Mutating a minibinder against a TetR family transcriptional regulator

The binder covers a largely helical surface of this TetR family transcriptional regulator. Nonpolar target residues such as I107, A110, F111, L115 and F136 form the middle, with Y62 and F72 at one end and K138, T146 and L149 toward the other. The 94-residue minibinder lays its third and fourth helices across this surface.

Target sequence: MEHRISHDNMDDLLKQLEEDYINALNNNQCENVEDFIEQFLFDSWDYNDRNIDMIKSVMSRYTQGEVYQTTFAGAFNEMVDHLQSKLSKLDKDNKYPMIHHNLGASILVAFVDGLVVQYYTGIYSVEDLREKTPQFKKTILAALCTDSLNE

Starting binder: NKLEELEKADEILEMLLEALADIDDDDEEKFEEIKDALIDILKELAKGSEGGDFYKALASAVEKAKSPEELIIFLEPFLGFLRFQMILYKADNQ

Co-folded model of the target and the binder:
């Protein structure tokens, strides 16, 4: 059931999205980076599919320039920090240099944000996202393995 | 400015995606040409601020791709990411 969204409601909606992601991160009990990322991707697809009308509303208002309290870059700082902390604790063997350069969460979120845009625009269905998750995970892990920052 | 740079990158990336869709299965020279073009775009985006390490990490992932399908799996999410960045840039700088 959709209701009218005011200026203040947009900021509340962004905060709700962040809290829902943090709760999903806390419920993700995978004990290694690879399984954790896979579950995070599936959780993201399920959440976005269940909440597609809300996600469309947020995206539509961003395309019209409606961001009221903070920029989008600032709206999810707590979630990104929490995700980064989780990834760092899981990578006990320092297998992923980008996790330990504070880029692990940023890389993962960038891929998810990009895929959510492609889902919003209809290029991918939720079934496409689920089917291709192994390949998306492989690409994300390849980026996390990067040690070429010292070129 | 910045938006024009992102819009130009978007145009080139769409052309690369179309070229990947049309590629002959055994045309390894064309595959490497497209892959190198994508890496070049990522390295150009990396020249900005200290946030360039993000784009360098993405370029490293692209270097590992061995098939047109693997490049498409990277390219489609990345195109979505860039389009989201353009939306945010417009929203912040109106």
């Amino acid at each position: 059931m959709e209701h009218r969204i005011s200026h203040d409601n947009m900021d509340d909606l962004l905060k709700q999205l962040e809290e829902d992601y943090i709760n999903a991160l806390n419920n993700n009990q995978c004990e290694n980076v690879e399984d954790f990322i896979e579950q995070f991707l599936f959780d993201s697809w399920d959440y976005n599919d269940r909440n597609i009308d809300m996600i469309k509303s947020v995206m539509s208002r961003y395309t019209q320039g409606e961001v009221y309290q903070t920029t989008f870059a600032g709206a999810f700082n707590e979630m990104v920090d929490h995700l980064q902390s989780k990834l760092s604790k899981l990578d006990k063997d320092n297998k992923y240099p980008m996790i330990h350069h504070n880029l692990g969460a940023s890389i993962l979120v960038a891929f998810v944000d990009g895929l959510v845009v492609q889902y919003y625009t209809g290029i991918y269905s939720v079934e496409d996202l689920r089917e291709k998750t192994p390949q998306f995970k492989k690409t994300i892990l390849a980026a996390l393995c990067t040690d070429s920052l010292n070129e | 400015n910045k938006l024009e740079e992102l819009e130009k990158a978007d145009e080139i990336l769409e052309m690369l995606l179309e070229a990947l869709a049309d590629i002959d299965d055994d045309d390894e020279e064309k595959f490497e040409e497209i892959k190198d073009a994508l890496i070049d775009i990522l390295k150009e985006l990396a020249k900005g601020s200290e946030g360039g390490d993000f784009y360098k990490a993405l370029a490293s992932a692209v270097e590992k791709a061995k098939s047109p399908e693997e490049l498409i799996i990277f390219l489609e999410p990345f195109l979505g990411f860039l389009r989201f960045q353009m939306i945010l840039y417009k929203a912040d700088n109106q």

All structures and binding outcomes here are computer predictions, with no experiment behind them. Each mutant is made from, and compared with, the parent sequence, meaning the best design so far.

The first mutant combines L58I, I73Y and G80T. Binder L58, in helix 3, rests on target F111. In helix 4, I73 lies against target K132, Q135 and F136, while G80 grazes target G114, V117 and Q118. Predicted affinity is far lower, and the parent stays. The mutant has no reliable placement on the target. Extra bulk at 73 or 80 could crowd the interface, but the three mutations cannot be separated here.

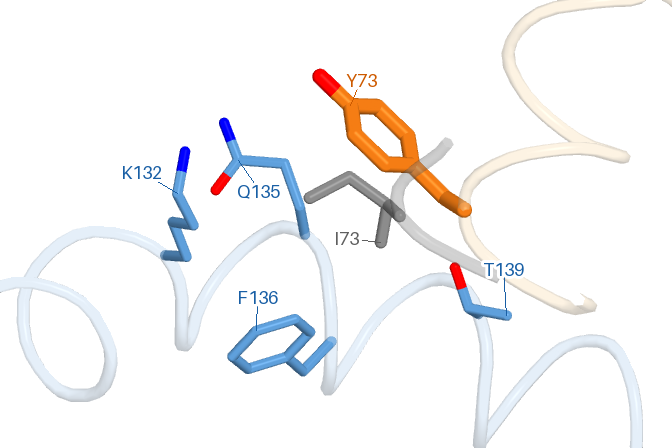
Binder I73Y beside target K132, Q135, F136 and T139, with the old side chain gray, the new one orange and target residues blue. The close-ups each come from a single predicted structure, whose polar contacts are dashed; only those that persist from model to model count as bonds in the text.

F78Y adds a hydroxyl to a helix 4 residue with no consistent target contact. Computed binding goes down sharply, so F78 stays. No dependable binding mode emerges, and the contacts do not say why. Perhaps the ring sits in nonpolar surroundings where a hydroxyl finds no partner.

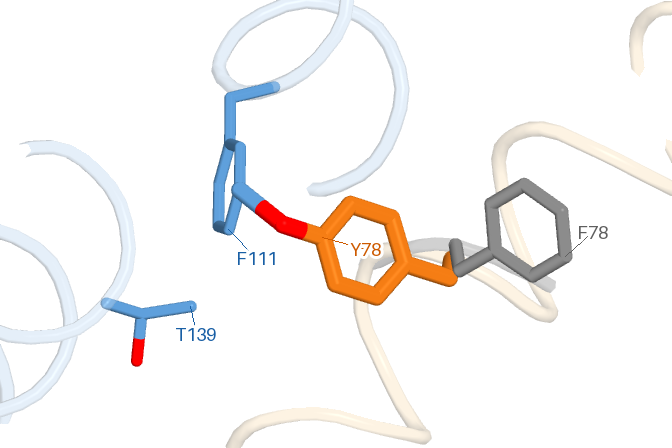
Binder F78Y with target F111 and T139.

D92E lengthens an acidic side chain at the end of helix 4, where the aspartate has no lasting hold on the target. Predicted affinity is higher, and E92 enters the parent sequence. The glutamate makes no consistent contact in this mutant either. It generally suits a helix better than aspartate does, which may be the benefit.

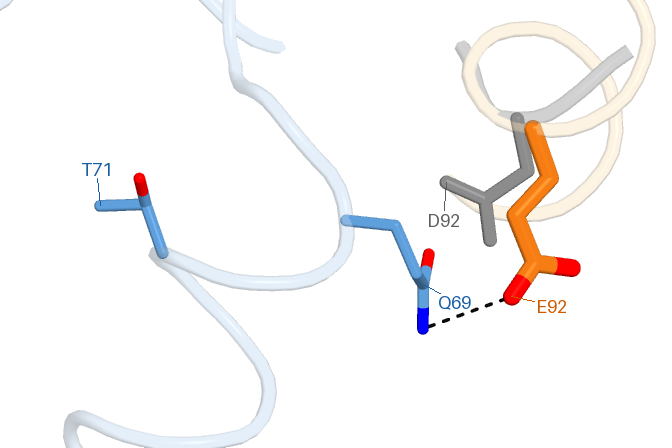
Binder D92E with target Q69 and T71.

Next is L88I, at a helix 4 leucine that leans on target Y62 and F72. Computed binding goes up, and the mutation is carried forward. I88 meets the same aromatic rings, while binder I87 loses touch with target T63. The differently branched side chain may fit the rings better, though the contacts show no obvious gain.

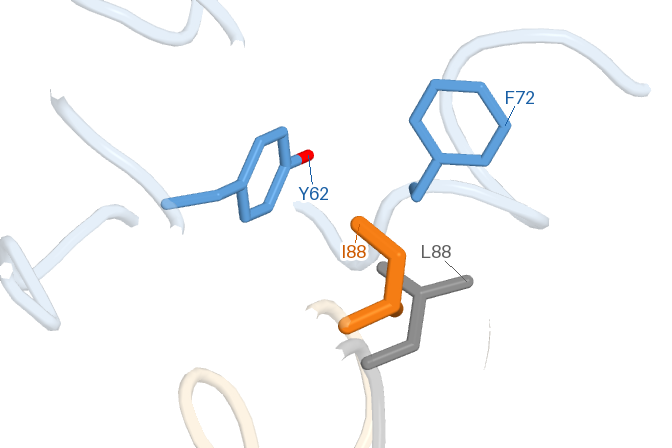
Binder L88I with target Y62 and F72.

F54L, F78Y and N93H come together. Binder F54, in helix 3, covers target I107 and A110, whereas F78 and the loop residue N93 have no regular partners on the target. The result is a much lower predicted affinity, and the parent is unchanged. The complex has no well-defined arrangement. F78Y did this alone, so little can be inferred about the other two mutations.

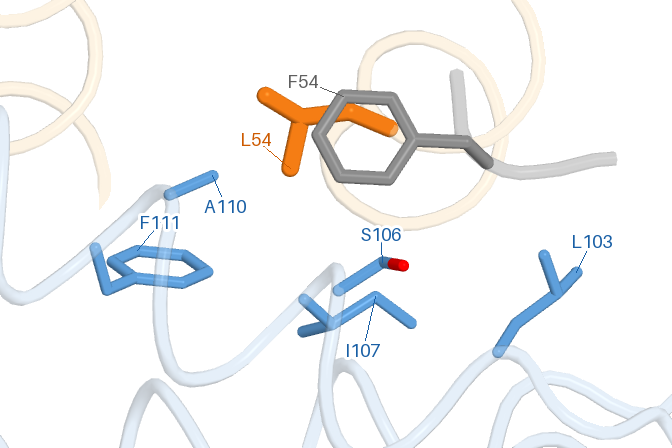
Binder F54L with target L103, S106, I107, A110 and F111.

Another mutant carries V62A, F81W and I87A. Binder V62, in helix 3, has no stable target contact, while in helix 4, F81 sits on target A110 and I87 on target Y62. Predicted affinity is higher, and all three join the parent sequence. W81 stays on A110, A87 meets target T63, and A62 remains out of contact. Binder L58 now rests on target F111 again, A91 reaches target G65, and F84 trades target D113 for Y62. A broader ring at 81 and a smaller side chain at 87 may let the helix settle more snugly, but no single mutation can take the credit.

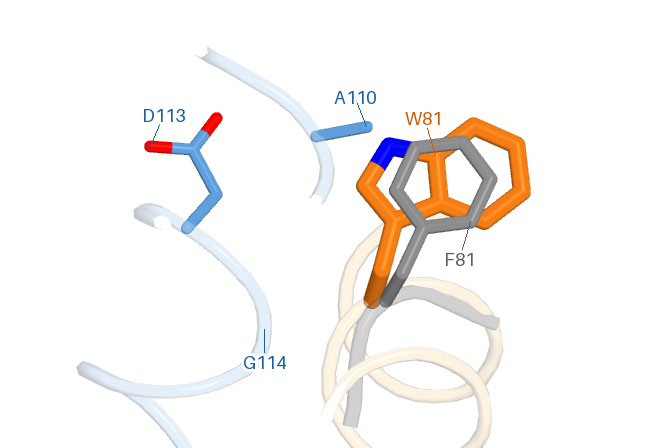
Binder F81W with target A110, D113 and G114.

Now take F54L, E76M and F84K. Binder F54 covers target I107 and A110. In helix 4, E76 lies against target Y124 and hydrogen bonds to it, with a backbone hydrogen bond to target Q118, and F84 nestles among target M59, Y62, F72 and V117. Computed binding goes down, and the mutant is dropped. L54 keeps only I107, and M76 touches Q118 and Y124 but loses the hydrogen bond to the tyrosine. K84 keeps F72 and forms a salt bridge with target D113, giving up its other partners. The new charge pair probably cannot repay the nonpolar contact lost across the mutant.

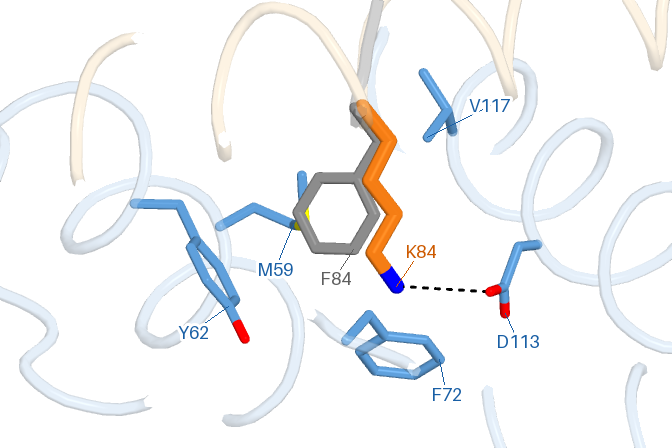
Binder F84K with target M59, Y62, F72, D113 and V117.

K56L replaces a helix 3 lysine that only brushes target L149 and N150. Predicted affinity is about the same, so the parent keeps K56. The leucine does settle against L149, but a nonpolar contact at this presumably exposed edge seems to be worth little.

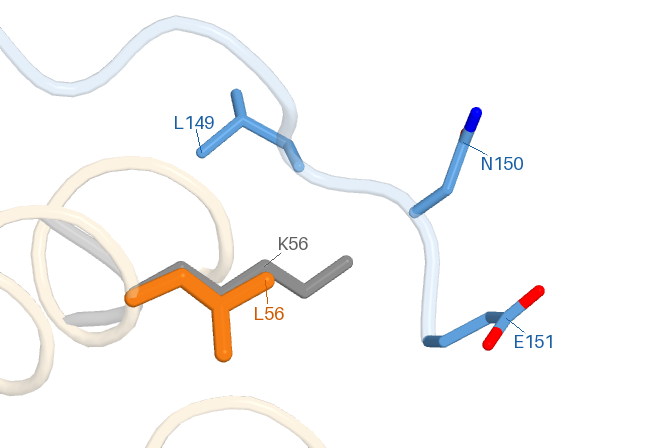
Binder K56L with target L149, N150 and E151.

G80Q puts a side chain on the glycine that skims target G114, V117 and Q118. Down goes computed binding, by a wide margin, and G80 is retained. Q80 presses against all of those residues, but binder E76 loses its backbone hydrogen bond to Q118 and its packing against target Y124, and binder I73 loses target K132. The glutamine likely wedges apart helices that need to lie close, which would also fit the earlier mutant containing G80T.

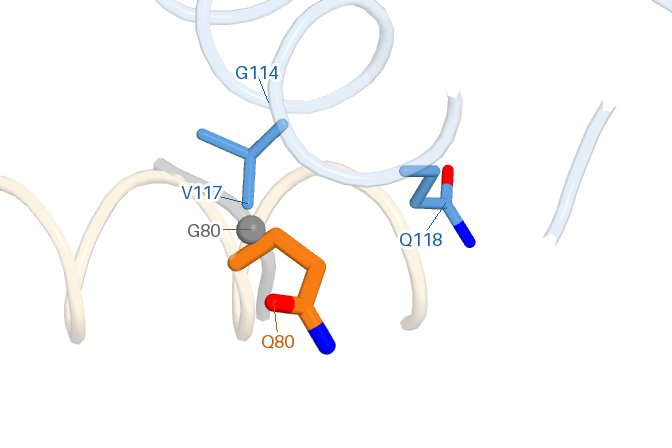
Binder G80Q with target G114, V117 and Q118.

E76K reverses the charge of the binder residue that hydrogen bonds to target Y124 and, through its backbone, to target Q118. Computed binding hardly moves, and the parent stands. K76 keeps the backbone bond and lies along target I123 and Y124, without hydrogen bonding to the tyrosine. That bond looks dispensable, which suggests that E76M was not the main problem in the earlier triple mutant.

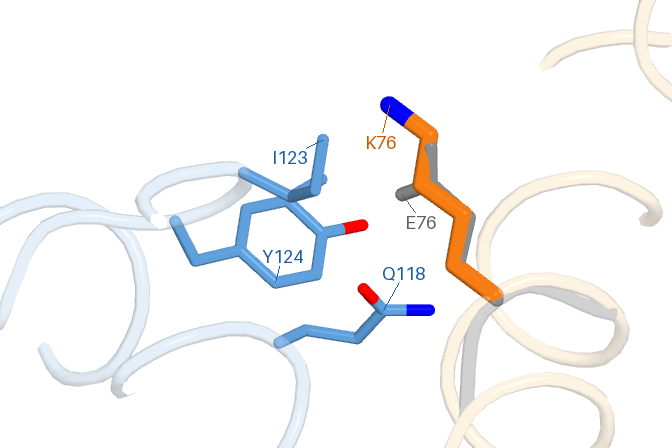
Binder E76K with target Q118, I123 and Y124.

With I73K, a charge replaces the binder isoleucine lying against target K132, Q135 and F136. Predicted affinity is much lower, so I73 stays. The binder no longer takes up a convincing position. Lysine would bring a positive charge near K132 and remove a compact nonpolar partner for F136. Together with the mutant containing I73Y, this hints at a site that is selective about both shape and polarity.

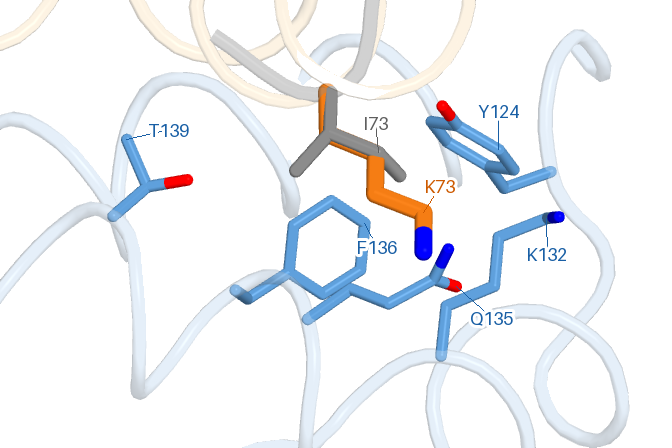
Binder I73K, laid onto the parent's pose, with target Y124, K132, Q135, F136 and T139.

F54Y, S60N and A61L all fall in helix 3. Binder F54 covers target I107 and A110, S60 touches and hydrogen bonds to target T146, and A61 fits against target A142 and A143. For this combination, computed binding goes down, and none of it is kept. Y54 loses I107, N60 preserves the hydrogen bond, and L61 adds target T139. Elsewhere, despite some new contacts, binder K64 loses its hydrogen bond to the A142 backbone and binder E70 its salt bridge with target K138. The larger leucine may push the helix outward, although its effect is not isolated.

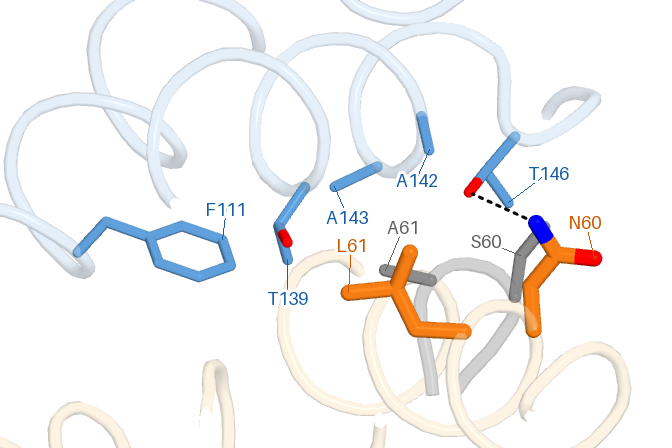
Binder A61L and S60N with target F111, T139, A142, A143 and T146.

F54Y also appears with F84M and I88M. In the parent, F54 lies on target I107 and A110, F84 among target M59, Y62, F72 and V117, and I88 on target Y62 and F72. Predicted affinity comes out far lower, leaving the parent in place. Y54 keeps its partners this time, but neither methionine touches F72, and M84 swaps M59 for target D113. Binder L58 and F74 also come off target F111. Flexible methionines may fill the aromatic patch poorly, though F54Y could share the blame.

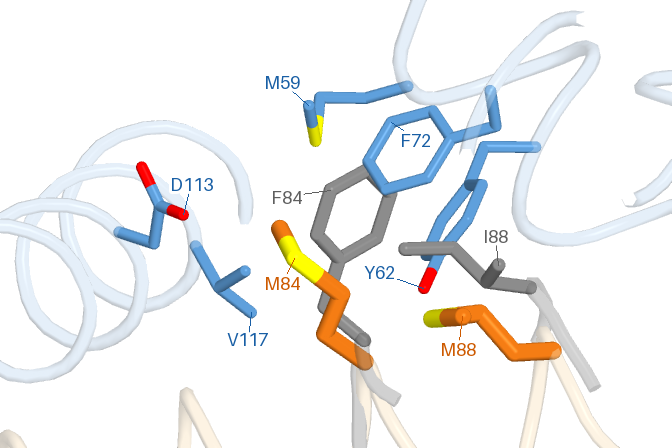
Binder F84M and I88M with target M59, Y62, F72, D113 and V117.

S60A removes the binder hydroxyl that hydrogen bonds to target T146. There is no real change in computed binding, and S60 remains. The alanine scarcely reaches T146, so that bond apparently adds little, perhaps because water serves as an equally good partner.

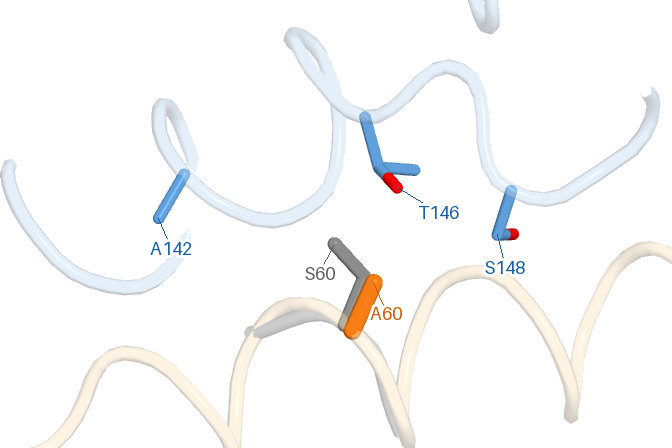
Binder S60A with target A142, T146 and S148.

A57V enlarges a helix 3 alanine that touches target M98 and T146. Predicted affinity holds roughly level, and the mutation is not adopted. V57 additionally reaches target I107 and A143, while binder A61 loses target A142 and binder A87 loses target T63. The gains and losses may simply cancel.

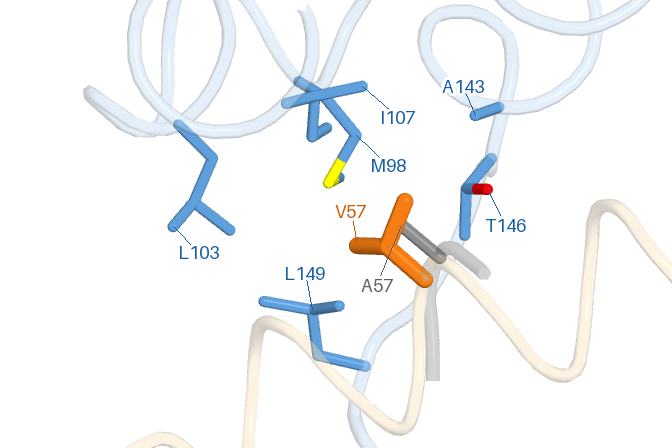
Binder A57V with target M98, L103, I107, A143, T146 and L149.

The best design overall carries V62A, F81W, I87A, L88I and D92E, and its predicted affinity is far higher than that of the starting binder. In its confidently modelled interface, E92 now touches target T71 and hydrogen bonds to the backbone of target F72, contacts not seen when that mutation was introduced.

Final binder: NKLEELEKADEILEMLLEALADIDDDDEEKFEEIKDALIDILKELAKGSEGGDFYKALASAAEKAKSPEELIIFLEPFLGWLRFQMAIYKAENQ

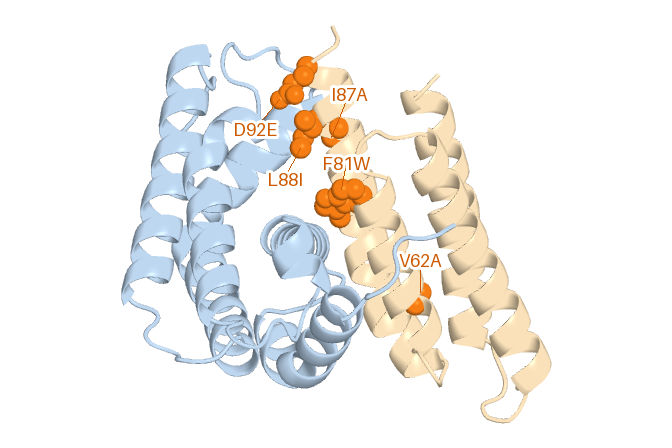
The final complex, with the target pale blue, the binder pale orange and the side chains that differ from the start as orange spheres.

For this target, the predictions favor a close-fitting nonpolar face. Binder F54, L58, F74, P77 and W81 cover the middle around target I107, A110 and F111, and I73 supplies a branched, uncharged partner for target F136. At the patch around target Y62 and F72, they favor phenylalanine at binder 84 and isoleucine at 88. Glycine suits binder 80, and glutamate is preferred to aspartate at 92. Alanine at 61 and 87, like the aromatic rings at 54, 81 and 84, is supported only by combined mutants. Binder positions 56, 57, 60 and 76 tolerate the single changes tried without gaining from them. The predictions argue against bulk at 80, lysine at 73, tyrosine at 78 and, more tentatively, giving up nonpolar packing for a salt bridge at 84.